# Side chains at a minibinder interface with a DUF2147 protein

Target, a DUF2147 domain-containing protein from an unclassified Sulfurimonas (possibly one domain of the full protein): MRKIFSFFMFLLAYNPISHAGSGEFNDIWLLTRDHILDGKLDPTKKNDEVELSMRLNSHHNKFSGEYAEIKNDSVFIGETYTARGTTLIQFFQYGKTFYVIHNGQKVDNNRYVGTWFAVGNLSGDFELRKK

Starting design, a helical minibinder of 94 residues: SFVDPDDIEDMDDEEKQETAEELLKRIQEVKAKLEAMQKSGKASKADVKKLQKQLMEYIKIFLALKDEMGDNEAVVDAAWDLYEAFKIANQLMQ

The predicted pose of the binder on its target:
């Protein structure tokens, strides 16, 4: 089983917070999420629209982030990978009482789209867009 | 929980470091249990949910430590081990 060993080795060599100053996720990104219930937009829920301050470990396609305006509320951790010429993304949001899973794909140089799932049978579509 | 997240801001630097390393150890123990369940193919959903709840408690401690210590090596390692543990747990719940 692959362990975090390779991540630790890369972390020691490529500190994600040091930022070597480059990479796709080193900027502010806009995350939007809608809520889908039974295949339709849930009218009882507001769509999320939030800015993330993202940091990329460019050598390993891994990234972390947090809300740009809200300190110590959530941490975002994720990675991208390529399958058959498509760049895919998976990232998690860790909050104090919940977590959210995002799975998606790159649709152009500045955007990822996909679906999200959270505790309580909540789910929907997301867009992660570089500002 | 082995520590109250609200107490972390009052710790000195050595106490914070020890707490971060203990958190990392505990996350790694849960990850190992999830890996064993995945390998065996005999995980009960109730057991996986218990471990998910335990990881949720660790998130509270992790967030408090990150606020106090920033990108301390143990805190960064804990973030990634949480990520891997939740990935396994979610796969087992499918």
């Amino acid at each position: 089983m692959r362990k975090i060993f390779s991540f630790f080795m890369f972390l020691l060599a490529y500190n994600p917070i040091s930022h070597a100053g480059s990479g796709e996720f080193n900027d502010i990104w806009l995350l939007t999420r809608d809520h889908i219930l039974d295949g339709k937009l849930d009218p009882t829920k507001k769509n999320d629209e939030v800015e993330l301050s993202m940091r990329l470990n460019s050598h390993h396609n891994k990234f972390s982030g947090e809300y740009a305006e809200i300190k110590n509320d959530s941490v975002f951790i994720g990675e991208t990978y390529t399958a058959r010429g498509t760049t895919l993304i998976q990232f998690f949001q860790y909050g104090k009482t919940f977590y959210v899973i995002h799975n998606g794909q790159k649709v152009d140089n500045n955007r990822y789209v996909g679906t999200w799932f959270a505790v309580g049978n909540l789910s929907g579509d997301f867009e992660l867009r570089k500002k | 929980s082995f520590v109250d997240p609200d107490d972390i801001e009052d710790m000195d630097d050595e106490e914070k470091q020890e707490t971060a390393e203990e958190l990392l150890k505990r996350i790694q123990e849960v990850k190992a249990k999830l890996e064993a369940m995945q390998k065996s193919g005999k995980a009960s959903k109730a057991d996986v949910k218990k471990l998910q709840k335990q990881l949720m408690e660790y998130i509270k401690i992790f967030l408090a430590l990150k606020d106090e210590m920033g990108d301390n090596e143990a805190v960064v390692d804990a973030a990634w081990d949480l990520y891997e543990a939740f990935k396994i747990a979610n796969q087992l719940m499918q």

The site lies mainly on the target's strands and adjoining loops. It combines the nonpolar V75, I77, F92 and I101 with the tyrosines Y94 and Y99 and polar residues such as N72 and E79. The binder meets it with helices 3 and 4.

Every structure and binding outcome described here comes from computation, not from measurement. Each trial makes one substitution in the working design, which is the best design so far and is initially the starting sequence.

## The faces of helices 3 and 4

Q: Trial 1 makes Y83→L in the binder's helix 4. How does the design respond?

A: Computed binding goes down. The binder's Y83 lies against the target's I77, G78, E79 and F92, and hydrogen-bonds to E79 and, through a backbone contact, to Y94. With leucine, the model cannot place the binder reliably. Leucine remains hydrophobic but has neither a flat ring nor a polar group, so it probably replaces only part of what tyrosine does.

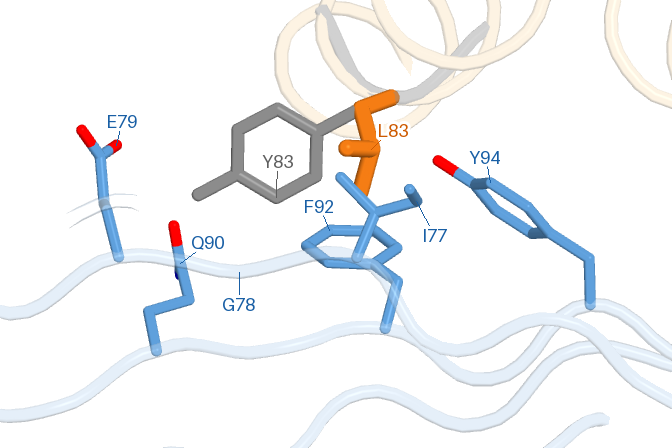
Y83→L is overlaid on the earlier pose near the target's I77, E79, F92 and Y94, with the old side chain gray, the new one orange and target residues blue. Each close-up shows one of several predicted models, with close polar atoms joined by dashes; some don't hold up in repeat predictions, and the text doesn't count them.

Q: What follows from F62→W, in the binder's helix 3, in trial 2?

A: The variant is less likely to bind, by the model. The binder's F62 rests on the target's V75, a simple nonpolar contact, while the tryptophan variant has no dependable pose. One plausible reading is that the larger indole does not fit a space that suits a phenyl ring.

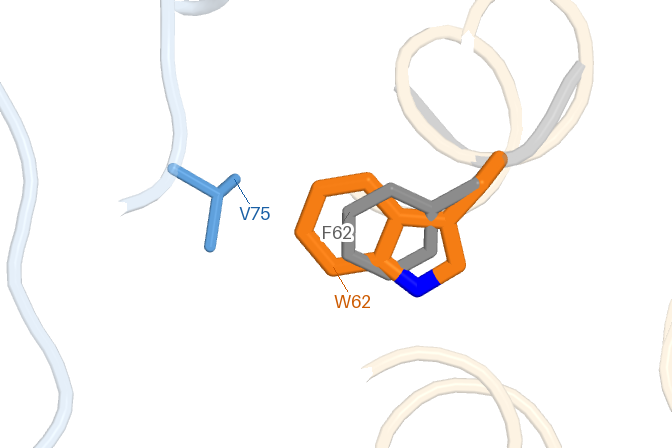
F62→W is overlaid on the earlier pose beside the target's V75.

Q: Trial 3 puts A79→R into the binder's helix 4. What is the effect?

A: This substitution is expected to reduce affinity. The binder's A79 only grazes the target's I77 and Y94, and with arginine the binding geometry becomes uncertain. A long, charged side chain may be hard to accommodate so close to those bulky residues.

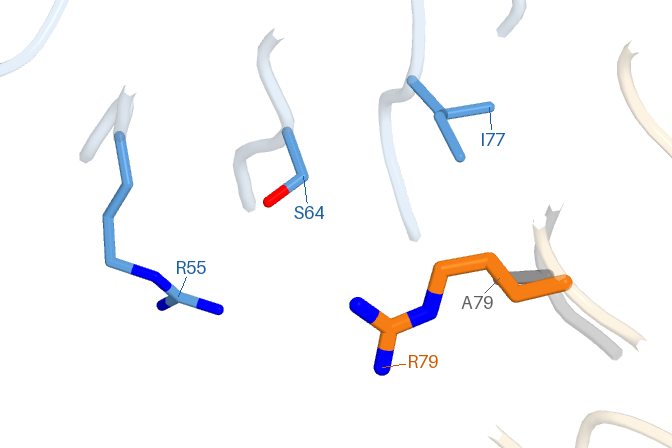
A79→R is shown with the target's R55, S64 and I77.

Q: How does K87→H, further along the binder's helix 4, fare in trial 4?

A: Binding goes down in the calculation. The binder's K87 forms a salt bridge with the target's E79 and packs against its F92. No trustworthy arrangement emerges for histidine. Being shorter and mostly uncharged at neutral pH, it is presumably a poor substitute in the ion pair.

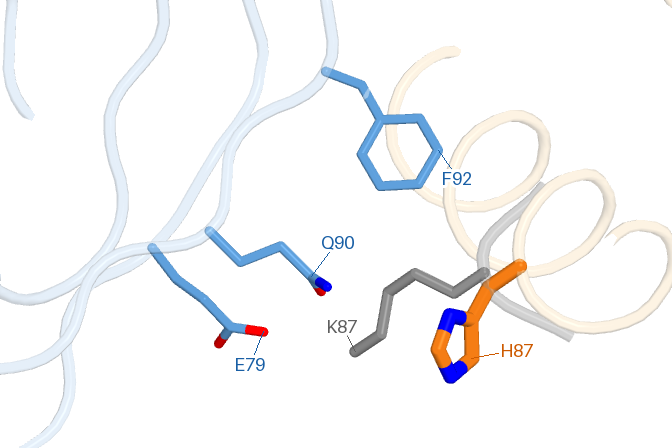
K87→H is shown with the target's E79, Q90 and F92.

Q: Trial 5 tests F62→G in the binder's helix 3. What does the model predict?

A: It rates the variant less likely to bind. Glycine has no side chain to cover the target's V75 as phenylalanine does, and the binder's placement is left in doubt. Glycine also tends to destabilize helices. Together with the tryptophan result, this suggests that the position needs a nonpolar group of about phenylalanine's size.

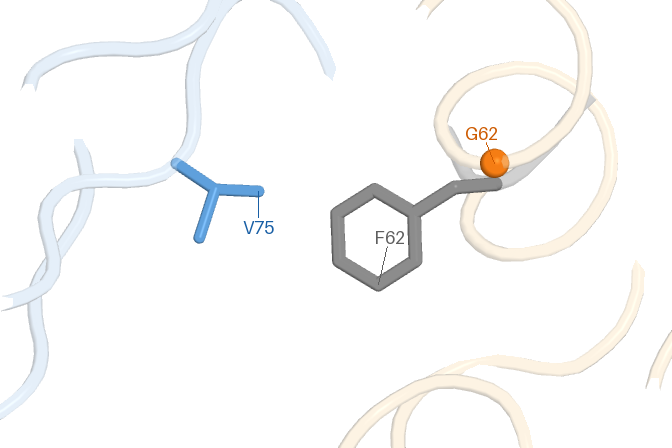
F62→G is shown beside the target's V75.

Q: In trial 6, the binder's helix 4 receives K87→Y. What happens?

A: Computed binding falls, and no convincing complex is found. Tyrosine could in principle lie against the target's F92, but it cannot reproduce lysine's salt bridge with the target's E79. Since histidine also loses ground here, the likely requirement is a positive charge on a long, flexible chain.

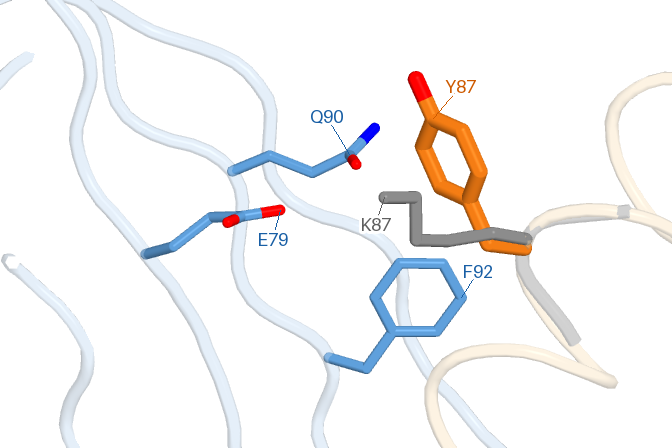
K87→Y is overlaid on the earlier pose with the target's E79, Q90 and F92.

## The connecting loop, helix 4 and helix 2

Q: Trial 7 makes D71→V in the loop between the binder's helices 3 and 4. What is the outcome?

A: Lower affinity is expected. The binder's D71 has no persistent contact with the target in the working design, yet the valine variant cannot be docked with confidence. The contacts do not explain this. Aspartate often suits turns better than branched valine does, so loop shape is one possibility.

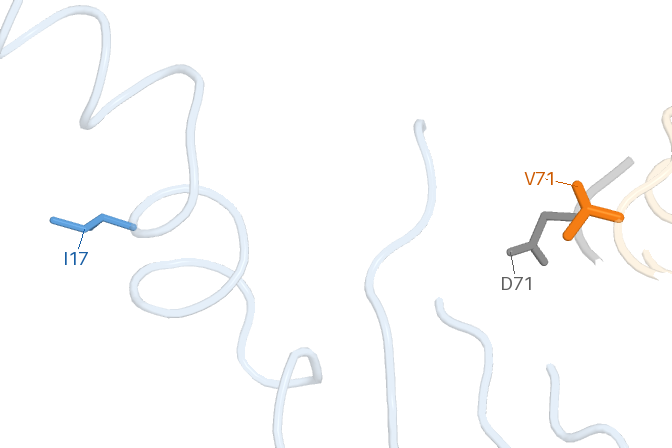
D71→V is shown with the target's I17.

Q: What does V76→H, in the binder's helix 4, do in trial 8?

A: Computed binding stays about level. Neither valine nor histidine makes lasting contact with the target, although the pose moves. The binder's M56 exchanges packing on the target's T97 for packing on V119, and the binder's N90 loses its hydrogen bond to the target's Y99. These rearrangements bring no net advantage, so the working design keeps valine.

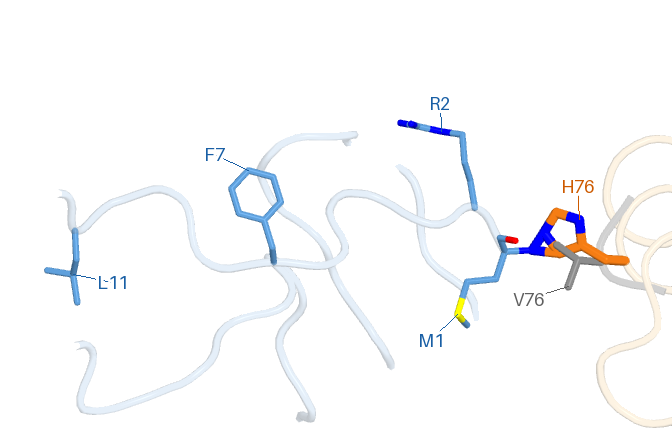
V76→H is shown with the target's M1, R2, F7 and L11.

Q: Trial 9 introduces Y83→K in the binder's helix 4. How does it compare with the working design?

A: By the model, it is less likely to bind. Lysine might be imagined pairing with the target's E79, but no reliable pose supports that idea. A flexible chain probably cannot match the broad surface that tyrosine presents to the target's I77 and F92.

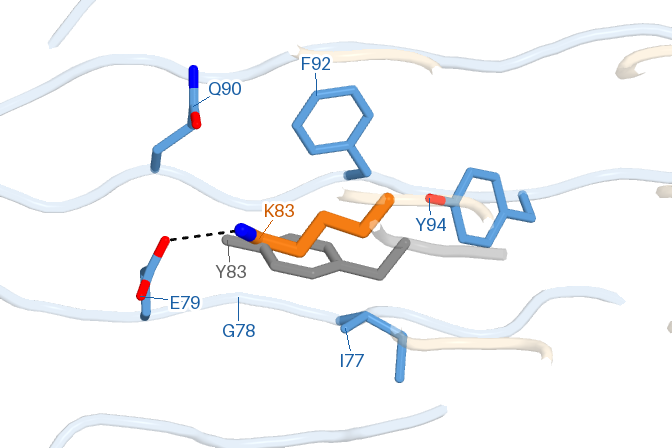
Y83→K is shown with the target's I77, E79, F92 and Y94.

Q: Trial 10 moves to the binder's helix 2 with E35→W. What results?

A: The likelihood of binding is essentially unchanged, by the model. Position 35 has no consistent contact with the target as either glutamate or tryptophan, so the added ring apparently has nothing to grip. Elsewhere, the binder's E84 comes near the target's E79, a like charge. The substitution is not carried forward.

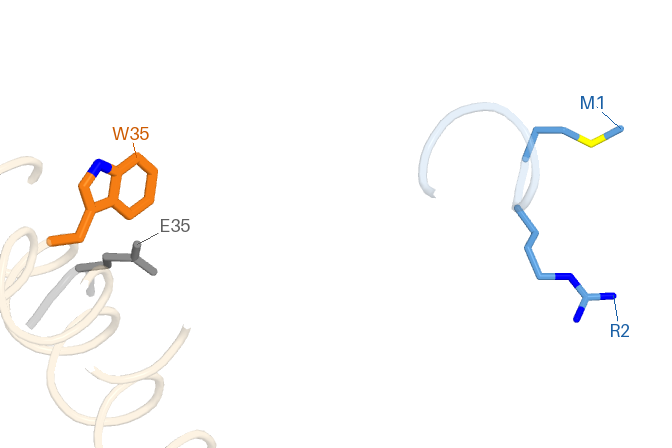
E35→W is shown with the target's M1 and R2.

## Helix 4 and the target's strands

Q: What comes of Y83→V, in the binder's helix 4, in trial 11?

A: Computed binding drops sharply, leaving no well-defined pose. Valine is probably too short to span the target's I77, G78, E79 and F92 as tyrosine does, and its side chain cannot form hydrogen bonds. Its branching next to the backbone is also less favorable in a helix.

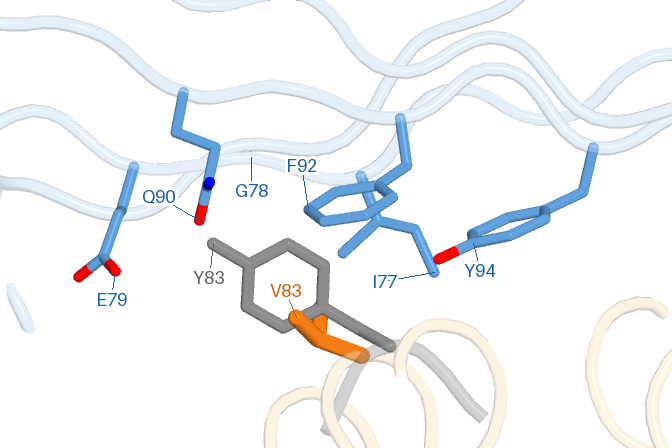
Y83→V is shown with the target's I77, E79, F92 and Y94.

Q: Trial 12 tries Y83→Q at the same binder position. What is predicted?

A: A large reduction in affinity is expected. Glutamine could donate a hydrogen bond to the target's E79, as tyrosine does, but the model settles on no credible placement. Polarity alone seems insufficient. Leucine, lysine, valine and glutamine all lack an aromatic ring, which points to flat packing against the target's I77 and F92 as part of the requirement.

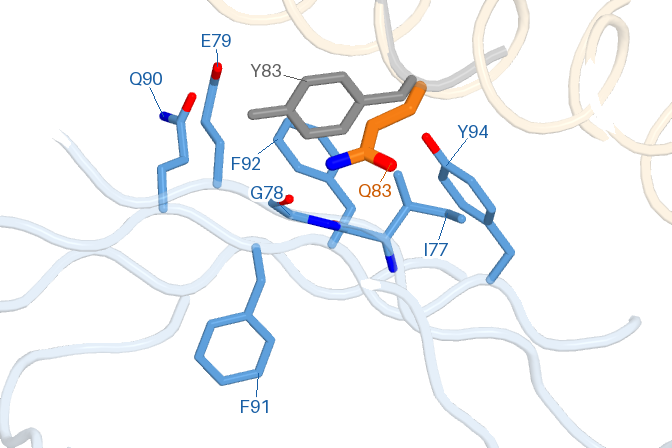
Y83→Q is overlaid on the earlier pose with the target's I77, E79, F92 and Y94.

Q: In trial 13, the substitution is W80→V in the binder's helix 4. How does the design fare?

A: It is far less likely to bind, by the model. The binder's W80 packs against the target's K62 and I77, where an indole can cover both the lysine's hydrocarbon stem and the isoleucine. With valine, the pose is unresolved. The much smaller side chain probably leaves that surface uncovered.

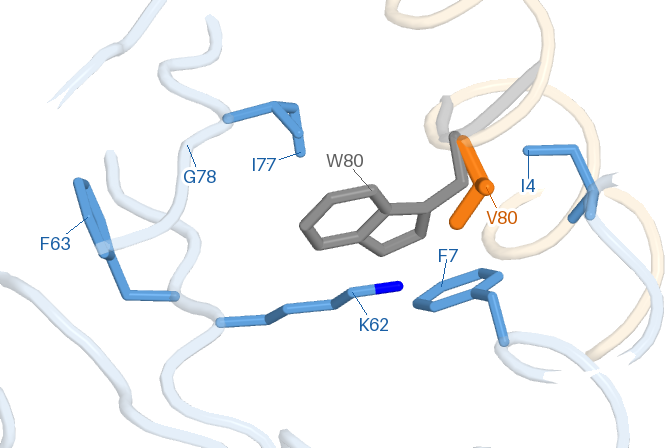
W80→V is overlaid on the earlier pose with the target's K62, F63, I77 and G78.

Q: Trial 14 makes N90→H near the end of the binder's helix 4. What is the effect?

A: Computed binding goes up, and this variant becomes the working design. The binder's N90 hydrogen-bonds to the target's Y99 and packs on its I101, whereas histidine keeps only the I101 contact. The pose also shifts: the binder's M56 leaves the target's T97, and the binder's E84 approaches the like-charged target E79.

The imidazole may fit against the target's I101 better than an amide does, but the contact changes alone do not account for the gain. They do suggest that the hydrogen bond from this position is dispensable.

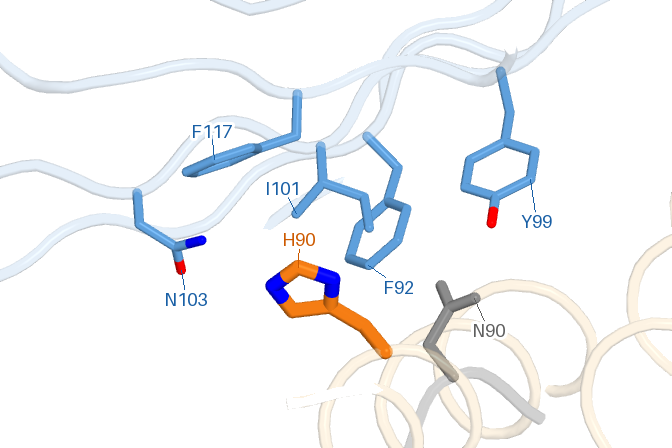
N90→H is shown with the target's F92, Y99 and I101.

Q: With H90 in the binder, trial 15 adds Y83→H in helix 4. What happens?

A: The substitution is expected to enhance affinity, and it joins H90 in the working design. Like tyrosine, the binder's H83 packs on the target's I77 and F92 and hydrogen-bonds to E79 and Y94. It gives up packing on the target's G78 and E79 and gains it on Y94.

Elsewhere, the binder's K66 trades packing on the target's V75 for a salt bridge with the target's E66. The binder's M56 regains the target's T97, and its L63 reaches the target's S74, while its K87 loses a contact with the target's Q90.

Histidine shares with tyrosine a combination that the other replacements lack, an aromatic ring able to form hydrogen bonds. That probably explains why it fits, and its smaller size may help the surrounding contacts settle. It is tested only alongside H90, so the benefit could depend on that background.

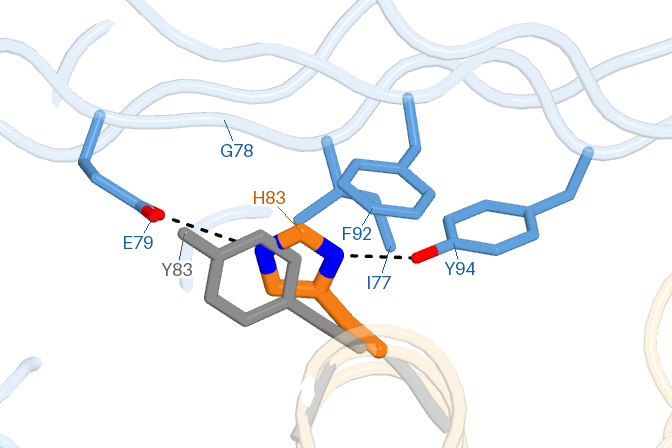
Y83→H is shown with the old binder overlaid on the new pose, near the target's I77, E79, F92 and Y94.

Q: What does trial 16 find for F86→G in the binder's helix 4?

A: Computed binding goes down steeply. The binder's F86 sits among the target's F92, Y94 and Y99, making an aromatic cluster, and the glycine variant yields no secure pose. Removing the ring probably leaves a hole in this cluster and may loosen the helix too. The working design keeps phenylalanine.

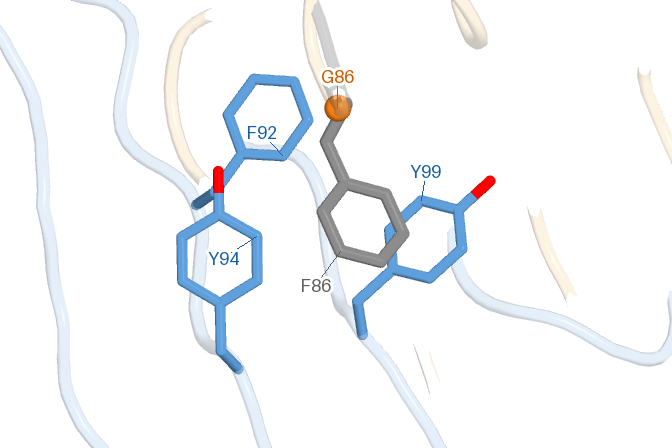
F86→G is overlaid on the earlier pose with the target's F92, Y94 and Y99.

Q: Trial 17 places A89→L in the binder's helix 4. What is the outcome?

A: The variant is more likely to bind, by the model, and the working design takes it up. Alanine has no regular contact with the target, and leucine only brushes the target's Y99. The pose adjusts so that the binder's K66 again packs on the target's V75, while the binder's M56 loses the target's T97 and F98. So light a new contact hardly explains the gain. Leucine may instead help by altering the binder's internal packing or how it sits on the site.

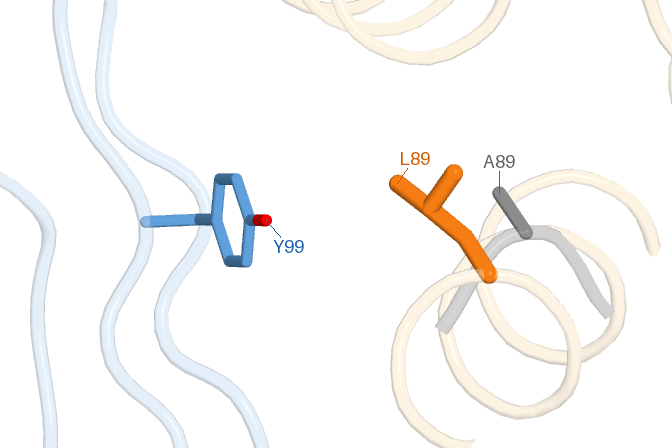
A89→L is shown beside the target's Y99.

## The assembled interface

The best design overall carries N90→H, Y83→H and A89→L. Its computed binding is far above that of the starting design, and its interface is predicted with confidence.

Final sequence: SFVDPDDIEDMDDEEKQETAEELLKRIQEVKAKLEAMQKSGKASKADVKKLQKQLMEYIKIFLALKDEMGDNEAVVDAAWDLHEAFKILHQLMQ

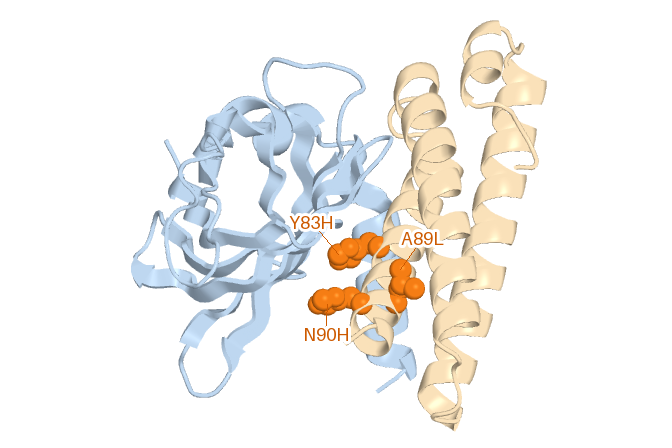
The final complex is shown with the target pale blue, the binder pale orange and the side chains that differ from the start as orange spheres.

## What this target wants from a binder

The predictions favor a row of rings along the binder's helix 4. W80 covers the target's K62 and I77, and F86 fills the space among the target's F92, Y94 and Y99. Binder position 83 appears to need a ring that also forms hydrogen bonds, with histidine preferred to tyrosine when H90 is present. Histidine is also favored at binder position 90, against the target's I101, and leucine at 89. Beside these, the binder's K87 supplies a positive charge for the target's E79.

On helix 3, the model prefers phenylalanine at position 62, against the target's V75. Other contacts in the final model are not tested by substitution. The binder's M56, I59 and L63 pack on the target's Y99, Y94 and V75, respectively, its Q52 and D67 hydrogen-bond to the target's Y99 and N72, and its K66 pairs with the target's E66. The binder's loop residue D71 is worth keeping, since valine lowers computed binding and the aspartate pairs with the target's R55 in the final model.

The predictions argue against shrinking the binder's W80 or F86, placing a nonaromatic residue at 83, or exchanging K87 for histidine or tyrosine. They also disfavor arginine in place of the binder's small A79, and either tryptophan or glycine at its position 62. Larger side chains at binder positions 35 and 76, which make no lasting contact with the target, bring no computed benefit.